# Substitutions in a minibinder against an EthD domain-containing protein

The target is an EthD domain-containing protein from leotiomyceta.

Target sequence: MPQLLRMTLLMKRKEGMSVEEFRRYWAEVHAAKFLSVSLVKDHLVKYQRFYSLLELVSSASSRNFHTPSVFRMDEFDGGAEFWAESMEDLEAVFASQEYYEKVYLDEDNFLDREKSRTLIGWEDVSL

Starting binder sequence: MKLEPFTFTFEDREGKRKTVTLQVPVDEKSIIVRFTKDGRLYLLIAIRDGDKIHPVLLFLLSD

In silico complex, binder last:
């Protein structure tokens, strides 16, 4: 019954960065900076990261990966997922000076913001 | 409250580049603005750093 707002950031790595460098930087440096933002624990219900399967992306040039279908695989390197009770909770975190100083500025070290995308919606749990 | 114009460019859901000019508070560092473009409602979250405003997140809330 409780319906959560879910935001997904789909991320493309910075030009010239290897996938291994991207994953290491994100897991070992950037994620800790996000979690250090004091407002995160007060406003977010859940935070998760996922990484694209590089072997599947590399295999995208193979016949099986590029089968013309309704659901084609995109070329993002991974994503972050955020759950909140309201849009105001997301605003509190992402419009904060602490987020800007600790997280936003650090994105230049490993992300291509222009090629990254955002999706937001209500979560509907069937199970 | 004093407002200033802020112009920024974004890609809509069809991949077309759009430019909008918004009225934003001159003294606020945290900027949260709803606006309509081409019949669609958007939410911009942005941060002011000195004389620059940095878009942080842009959501399409409704068609």
């Amino acid at each position: 019954m409780p319906q959560l707002l879910r935001m997904t950031l789909l991320m493309k790595r910075k030009e010239g960065m290897s996938v291994e460098e991207f994953r290491r930087y994100w897991a070992e440096v950037h994620a800790a900076k996000f979690l250090s933002v004091s407002l995160v624990k007060d406003h977010l219900v859940k935070y998760q990261r996922f990484y694209s399967l590089l072997e599947l992306v590399s295999s995208a040039s193979s016949r099986n990966f590029h089968t013309p279908s309704v659901f084609r695989m995109d070329e993002f390197d991974g994503g972050a997922e955020f759950w909140a009770e309201s849009m105001e909770d997301l605003e509190a975190v992402f419009a904060s000076q602490e987020y800007y100083e600790k997280v936003y500025l650090d994105e230049d070290n490993f992300l291509d913001r222009e090629k990254s995308r955002t999706l937001i919606g209500w979560e509907d749990v069937s199970l | 409250m004093k407002l200033e114009p802020f112009t920024f460019t974004f890609e809509d859901r069809e991949g077309k580049r759009k430019t909008v000019t918004l009225q934003v508070p001159v003294d606020e560092k945290s900027i949260i603005v709803r606006f309509t473009k081409d019949g669609r409602l958007y939410l911009l979250i942005a941060i002011r750093d000195g004389d620059k405003i940095h878009p942080v997140l842009l959501f399409l809330l409704s068609d």

Every structure and outcome described here is a prediction, and none has been measured.

## Binder strands 1, 3 and 4

The first design makes two substitutions in the starting binder, Glu11Val and Arg48Gln, and computed binding goes down sharply. Glu11, on strand 1, forms a salt bridge with the target's Arg117, while Arg48, on strand 4, only grazes the target's Gln97. Valine cannot keep that charge pair, but the variant has no reliable placement on the target, so the cause is unclear. The starting binder remains the running best.

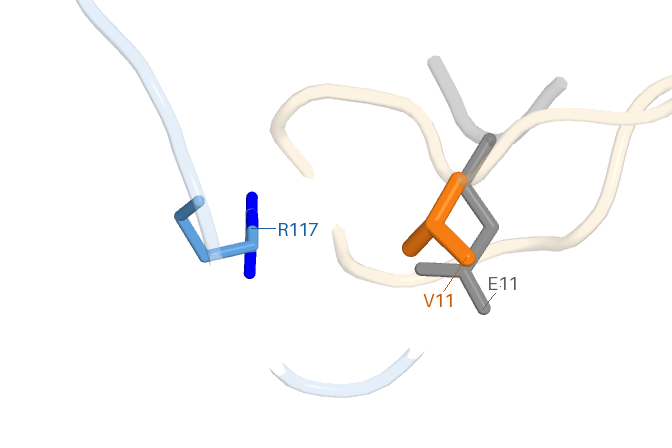
Glu11Val beside the target's Arg117, with the old side chain in gray, the new one in orange and the target in blue. Dashes in these pictures mark polar contacts in a single prediction; some don't hold up in repeat predictions, and the text doesn't count them.

With Ile32Leu and Leu43Arg, computed binding goes down. The binder's Ile32, on strand 3, lies against the target's helical residues Glu91 and Ala95, and Leu43, on strand 4, touches the target's Met87. Leucine moves a branch point and arginine brings charge to a nonpolar contact. Either could disturb the fit, though the new contacts cannot be modelled with confidence.

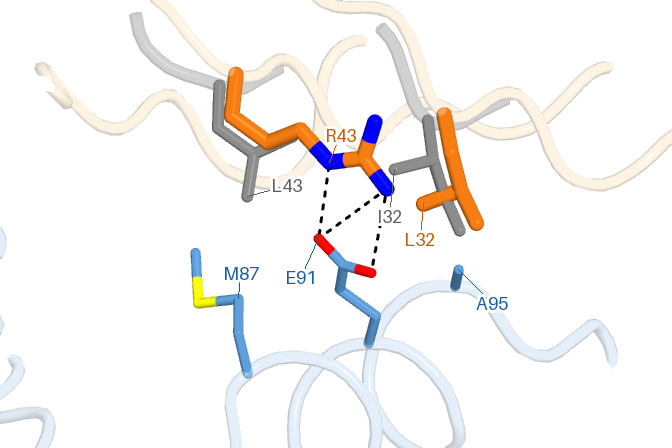
Ile32Leu and Leu43Arg with the target's Met87, Glu91 and Ala95.

Ser30Met and Pro55Ile together send computed binding far down. On binder strand 3, Ser30 nestles against the target's Ala95 and hydrogen bonds to its backbone, while Pro55, on strand 5, scarcely reaches the target's Tyr104. Methionine is longer than serine and lacks its hydroxyl, and removing a proline frees the backbone. No dependable complex emerges to show which matters.

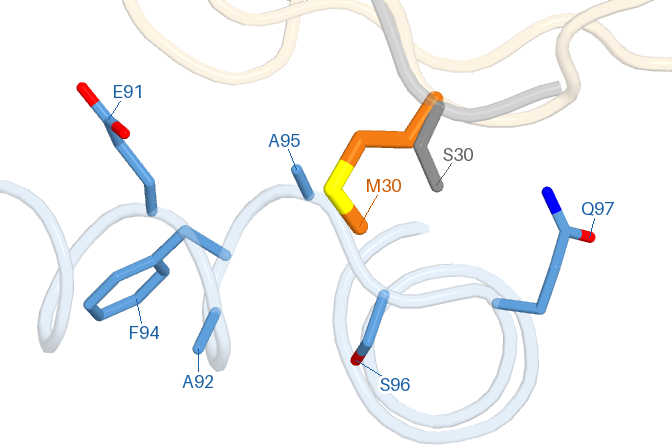
Ser30Met, laid onto the earlier design's pose, near target residues including Ala95, Ser96 and Gln97.

The next design pairs Ile32Asn with Ile47Asn, and computed binding drops steeply. Both binder isoleucines touch the target's Ala95, and Ile47, on strand 4, also meets the target's Tyr100. Asparagine's amide is costly to bury without hydrogen-bond partners, so the loss of nonpolar surface plausibly explains why the binder no longer finds a clear position.

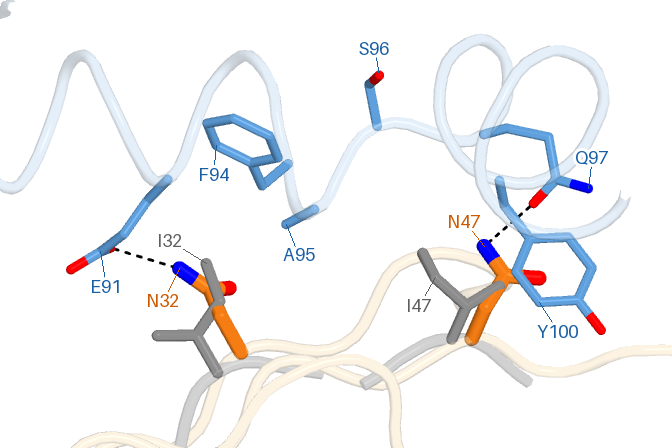
Ile47Asn and Ile32Asn facing target residues including Glu91, Ala95 and Tyr100.

## Binder strand 5 and the surface around the target's Ala95

When Ser30Ala is combined with Phe59His, computed binding goes down a long way. The binder's Phe59, on strand 5, sits among the target's Met7, Met87, Thr118 and Ile120, a largely hydrophobic group. Histidine offers a smaller, more polar ring, and alanine at binder position 30 gives up the hydrogen bond to the target's backbone. Both are plausible costs, but the variant's placement is too uncertain to inspect.

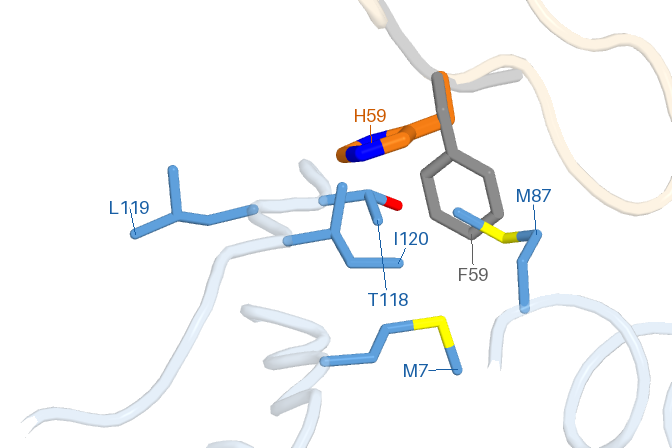
Phe59His, superimposed on the earlier design's pose, with the target's Met7, Met87, Thr118, Leu119 and Ile120.

Arg34Tyr with Ile47Ser also brings a large fall in computed binding. Tyrosine cannot reproduce the salt bridge between Arg34, on binder strand 3, and the target's Glu91. Serine is probably too small and polar to cover the target's Ala95 and Tyr100 as isoleucine does. The complex is poorly defined, and the two effects cannot be separated.

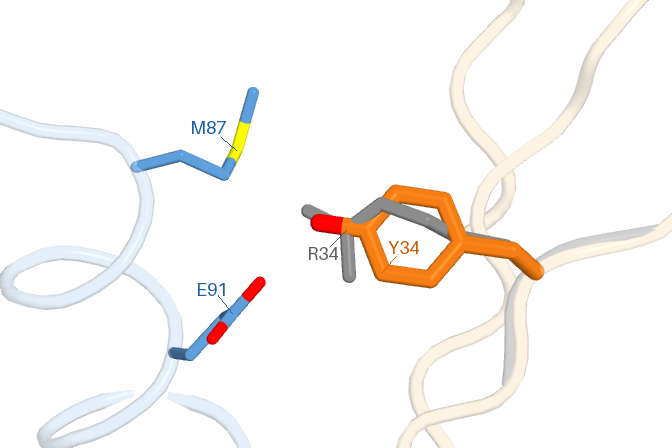
Arg34Tyr, laid onto the earlier design's pose, beside the target's Met87 and Glu91.

A design carrying Ser30Asn and His54Tyr takes computed binding sharply down. The binder's His54, on strand 5, rests against the target's Tyr100 and Tyr104. A tyrosine may be too large there, and asparagine may not match Ser30's close approach to the target's Ala95. Both ideas are inferences from the old contacts, since the new ones are unresolved.

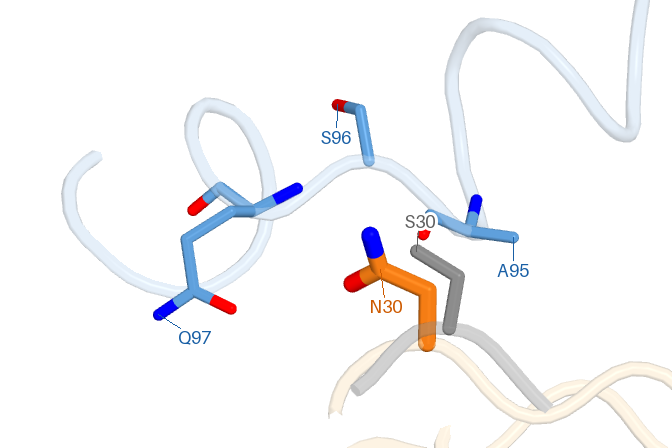
Ser30Asn next to the target's Ala95, Ser96 and Gln97.

After Arg17Asn and Phe59Gln, computed binding is again far lower, and the binder has no settled position. Arg17, on binder strand 2, has no steady target partner in the running best. Suspicion therefore falls on glutamine, a flexible polar replacement for the ring beside the target's Met7 and Ile120, although Arg17Asn could contribute too.

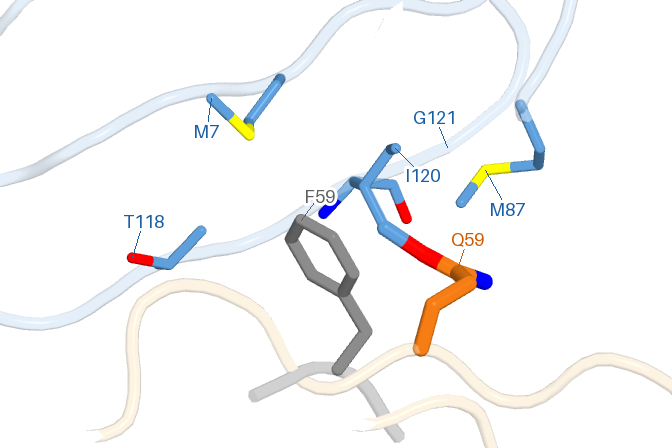
Phe59Gln among the target's Met7, Met87, Thr118, Ile120 and Gly121.

Ile32Met and Pro55Leu lower computed binding by a wide margin. Methionine swaps the branched side chain lying on the target's Glu91 and Ala95 for a longer, more flexible one. Leucine replaces a binder proline that hardly touches the target but may shape strand 5. No trustworthy complex results, so keeping both positions nonpolar is evidently not enough.

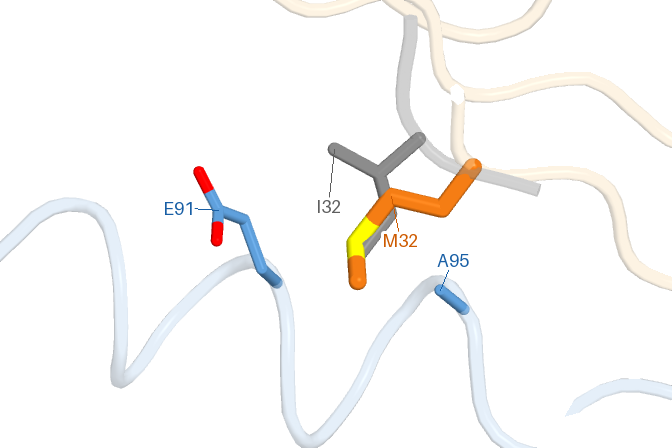
Ile32Met against the target's Glu91 and Ala95.

Ile47Leu, made alone, brings computed binding down. The binder's Ile47 fits against the target's Ala95 and Tyr100, whereas the leucine variant cannot be placed reliably. The two side chains have the same size and similar hydrophobicity, which suggests that shape matters at this position. The starting binder is still the running best.

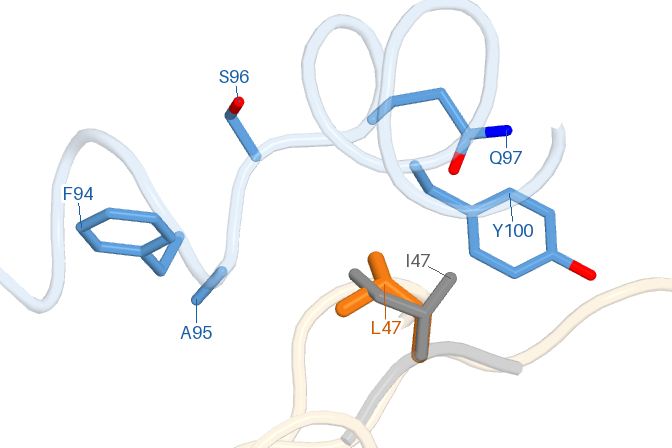
Ile47Leu with the target's Phe94, Ala95, Ser96, Gln97 and Tyr100.

Glu11Ile and Ile47Tyr come next, and computed binding goes up sharply. The binder's Tyr47 keeps the contact with the target's Tyr100 and lies on the target's Ser96 and Gln97 in place of Ala95. A broad ring with a polar tip may suit this partly aromatic, partly polar surface. The binder's Ile11 gives up the salt bridge to the target's Arg117 without finding a steady partner, and its Phe59 loses touch with the target's Met87.

The contacts point toward the tyrosine, but neither substitution is tested alone. The salt bridge, at least, appears dispensable in this setting. Both substitutions are carried forward in the new running best.

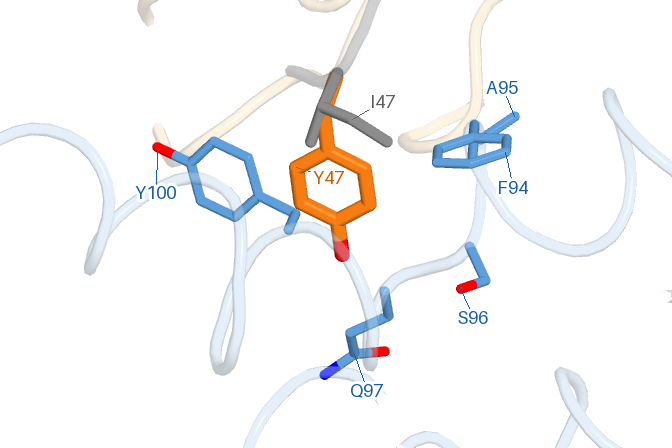
Ile47Tyr with the target's Phe94, Ala95, Ser96, Gln97 and Tyr100.

## Around the target's Glu114, Arg117 and Thr118

Adding Thr9Ser and Leu58His makes computed binding go up. Binder position 9, on strand 1, has no steady target contact before or after. Position 58, on strand 5, hydrogen bonds through its backbone to the target's Thr118 with either side chain, so the local contacts do not explain the gain.

The differences appear elsewhere: the binder's Ile11 now touches the target's Arg117, its Arg17 forms a salt bridge with the target's Glu114, and its Leu57 reaches the target's Leu9. Meanwhile, its Leu43 draws away from the target's Met87. The binder may be seated a little differently. This design, with both substitutions, becomes the running best.

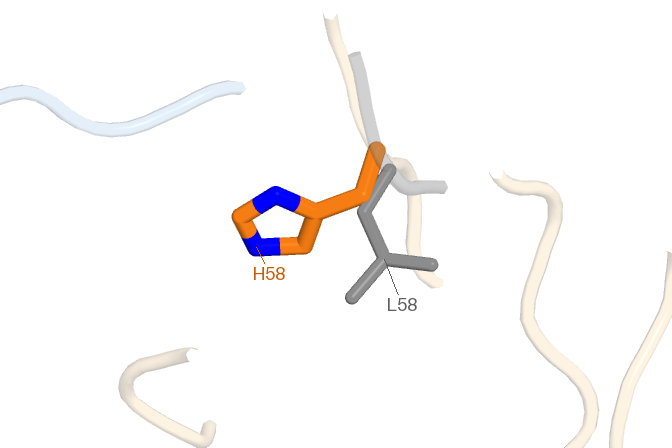
Leu58His, with no target residue close enough to be drawn.

With Arg17Lys and Phe59Asp, computed binding goes far down. Lysine keeps the positive charge that pairs with the target's Glu114, although with different geometry. Aspartate is the harsher change, putting a negative charge where the binder's ring meets the target's Met7, Met87, Thr118 and Ile120. The cost of burying that charge is the likelier explanation, but there is no reliable complex to check it against.

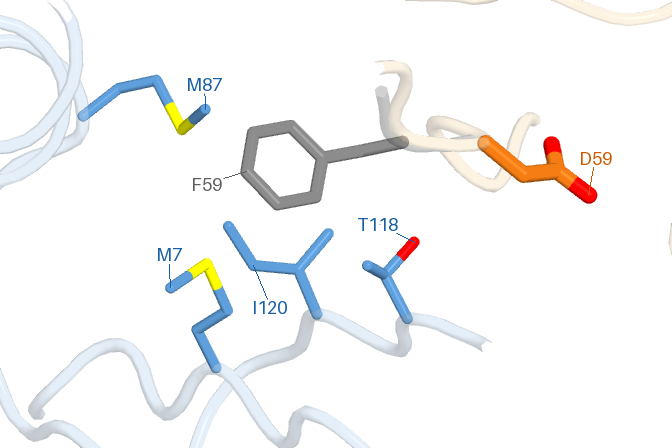
Phe59Asp, overlaid on the earlier design's pose, with the target's Met7, Met87, Thr118 and Ile120.

## The target's Tyr99, Tyr100 and Tyr104

Tyr47Phe and Val56Phe produce a steep drop in computed binding. On binder strand 5, Phe56 retains valine's contacts with the target's Tyr99 and Tyr104 and adds the target's Phe94. The binder's Phe47 stays on the target's Tyr100 but trades Ser96 and Gln97 for Ala95 and Tyr104.

Farther off, the binder's Lys29 and Ser30 gain hydrogen bonds to the target's Gln97, while Ser30 stops resting on the target's Ala95. The binder's Ile11 and Arg17 also lose their target partners, Arg117 and Glu114. Extra bulk at position 56 may lever the binder into a poorer position, so new contacts need not mean a better fit.

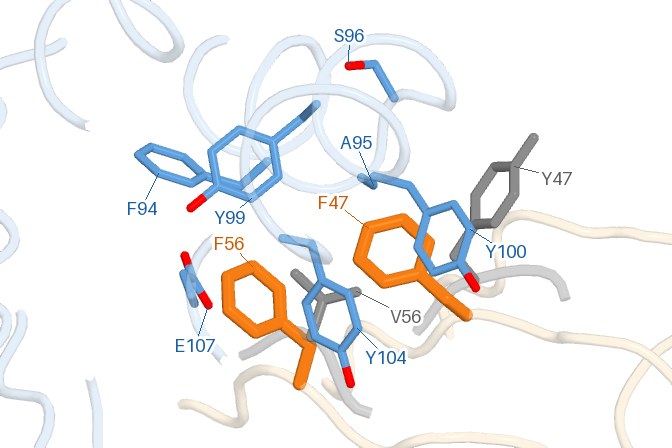
Tyr47Phe and Val56Phe among target residues including Phe94, Tyr99, Tyr100 and Tyr104.

The single substitution His54Leu moves computed binding down. In the running best, His54 touches the target's Tyr100 and Tyr104 and also hydrogen bonds to Tyr100. Leucine still touches both rings but cannot make that bond. The binder's Pro55 gains a backbone hydrogen bond to the target's Tyr104, while Phe59's contact with the target's Met87, which comes and goes between designs, is lost. Histidine's combination of a compact ring and polar nitrogens seems to suit this site.

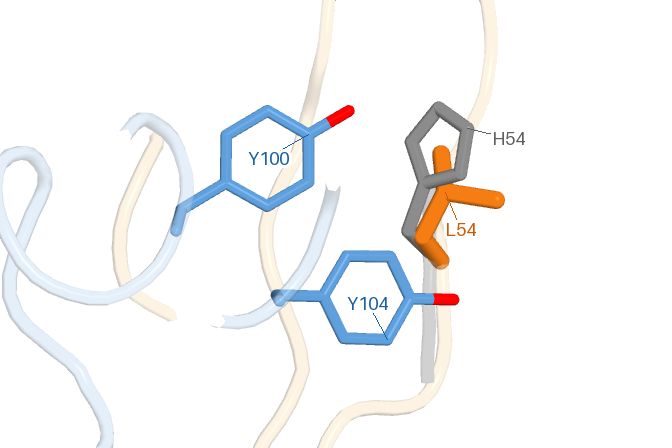
His54Leu beside the target's Tyr100 and Tyr104.

For Tyr47Phe paired with His58Asn, computed binding goes down. The binder's Phe47 meets the same target residues as tyrosine (Ser96, Gln97 and Tyr100), and its Asn58 keeps the backbone hydrogen bond to the target's Thr118. The target's Met87 regains the binder's Leu43 but loses its Phe59, and the binder's Ile11 leaves the target's Arg117. Both Phe47 designs fare worse, which hints that the tyrosine hydroxyl helps, but neither isolates it and the contacts show no bond for it.

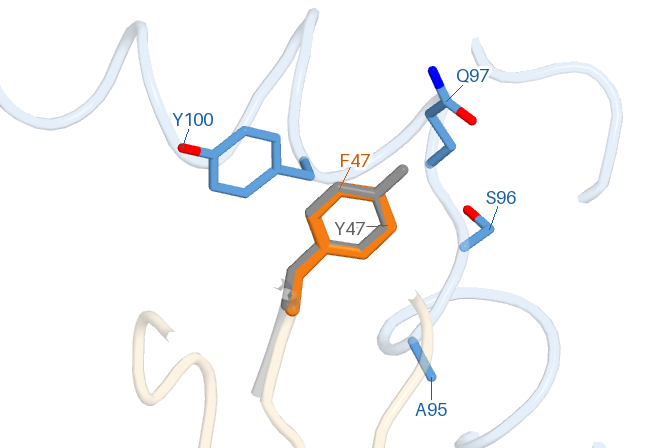
Tyr47Phe against the target's Ala95, Ser96, Gln97 and Tyr100.

Val56Asn by itself drives computed binding far down. The binder's Val56 sits against the target's Tyr99 and Tyr104, and with asparagine there no convincing complex is predicted. Valine is nonpolar and favors strands, whereas asparagine is polar and less suited to them, so both the contact and the strand may suffer. The running best is unchanged.

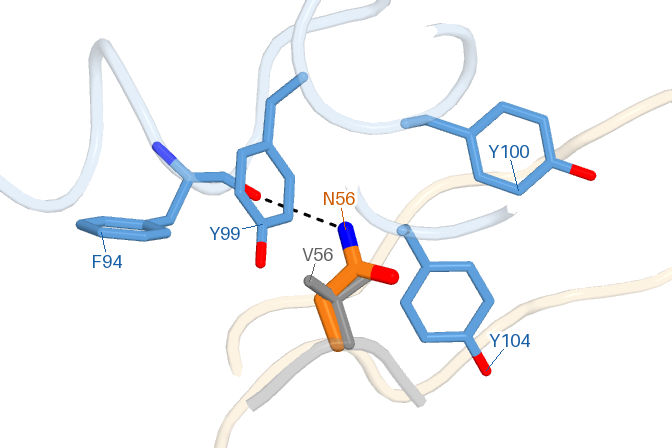
Val56Asn with the target's Phe94, Tyr99, Tyr100 and Tyr104.

## Beside the target's Met87 and Glu91

With Leu43Gln alone, computed binding goes up. In the running best, Leu43 on strand 4 only brushes the target's Met87 and Glu91, whereas glutamine hydrogen bonds to Glu91. An amide probably suits the neighboring carboxylate better than a hydrophobic side chain with little to cover.

The gain comes despite losses: the target's Glu91 gives up its salt bridge with the binder's Arg34 and its contact with the binder's Ile45, and the backbone hydrogen bond from binder His58 to target Thr118 disappears. Leu43Gln is kept in the running best.

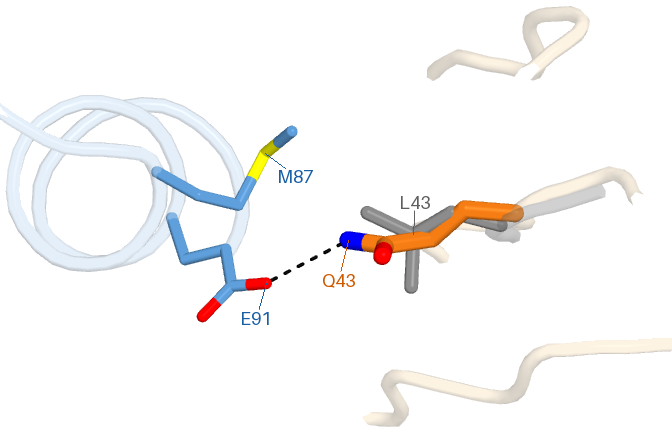
Leu43Gln beside the target's Met87 and Glu91.

## The interface as a whole

The best design overall carries Thr9Ser, Glu11Ile, Leu43Gln, Ile47Tyr and Leu58His. Its computed binding is far above that of the starting binder, and its interface is predicted with confidence.

Final binder sequence: MKLEPFTFSFIDREGKRKTVTLQVPVDEKSIIVRFTKDGRLYQLIAYRDGDKIHPVLHFLLSD

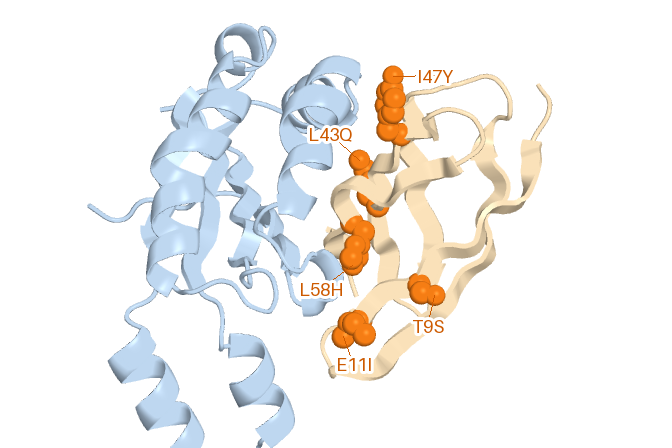
The whole final complex, with the target in pale blue, the binder in pale orange and the side chains that differ from the start as orange spheres.

The predictions favor a binder sheet with a closely fitted nonpolar face. On strand 5, Val56 meets the target's Tyr99 and Tyr104, Leu57 meets the target's Met7, Leu9 and Phe94, and Phe59 meets the target's Met87, Thr118 and Ile120. The binder's Ile32 and Ile45 extend this face over the target's Ala95. The evidence is most direct for Val56, since Ile32 and Phe59 change only in paired substitutions, and Ile45 and Leu57 are never varied.

Around that face, the predictions favor side chains with polar groups. The target's Tyr100 is met by the binder's Tyr47 and by hydrogen bonds from its Asp49 and His54. The binder's small Ser30 bonds to the backbone of the target's Ala95, and its Gln43 bonds to the target's Glu91. On strands 1 and 2, Ile11 lies against the target's Arg117 and Arg17 pairs with the target's Glu114.

Single substitutions argue against asparagine at binder position 56 and leucine at 47 or 54. Paired ones argue, less firmly, against polar or charged residues at 59, small polar residues or phenylalanine at 47, a bulky ring at 56, and replacing Ser30 or Ile32. Computed binding is highest when the nonpolar face keeps its shape and the residues around it match the polar and aromatic groups that the target presents.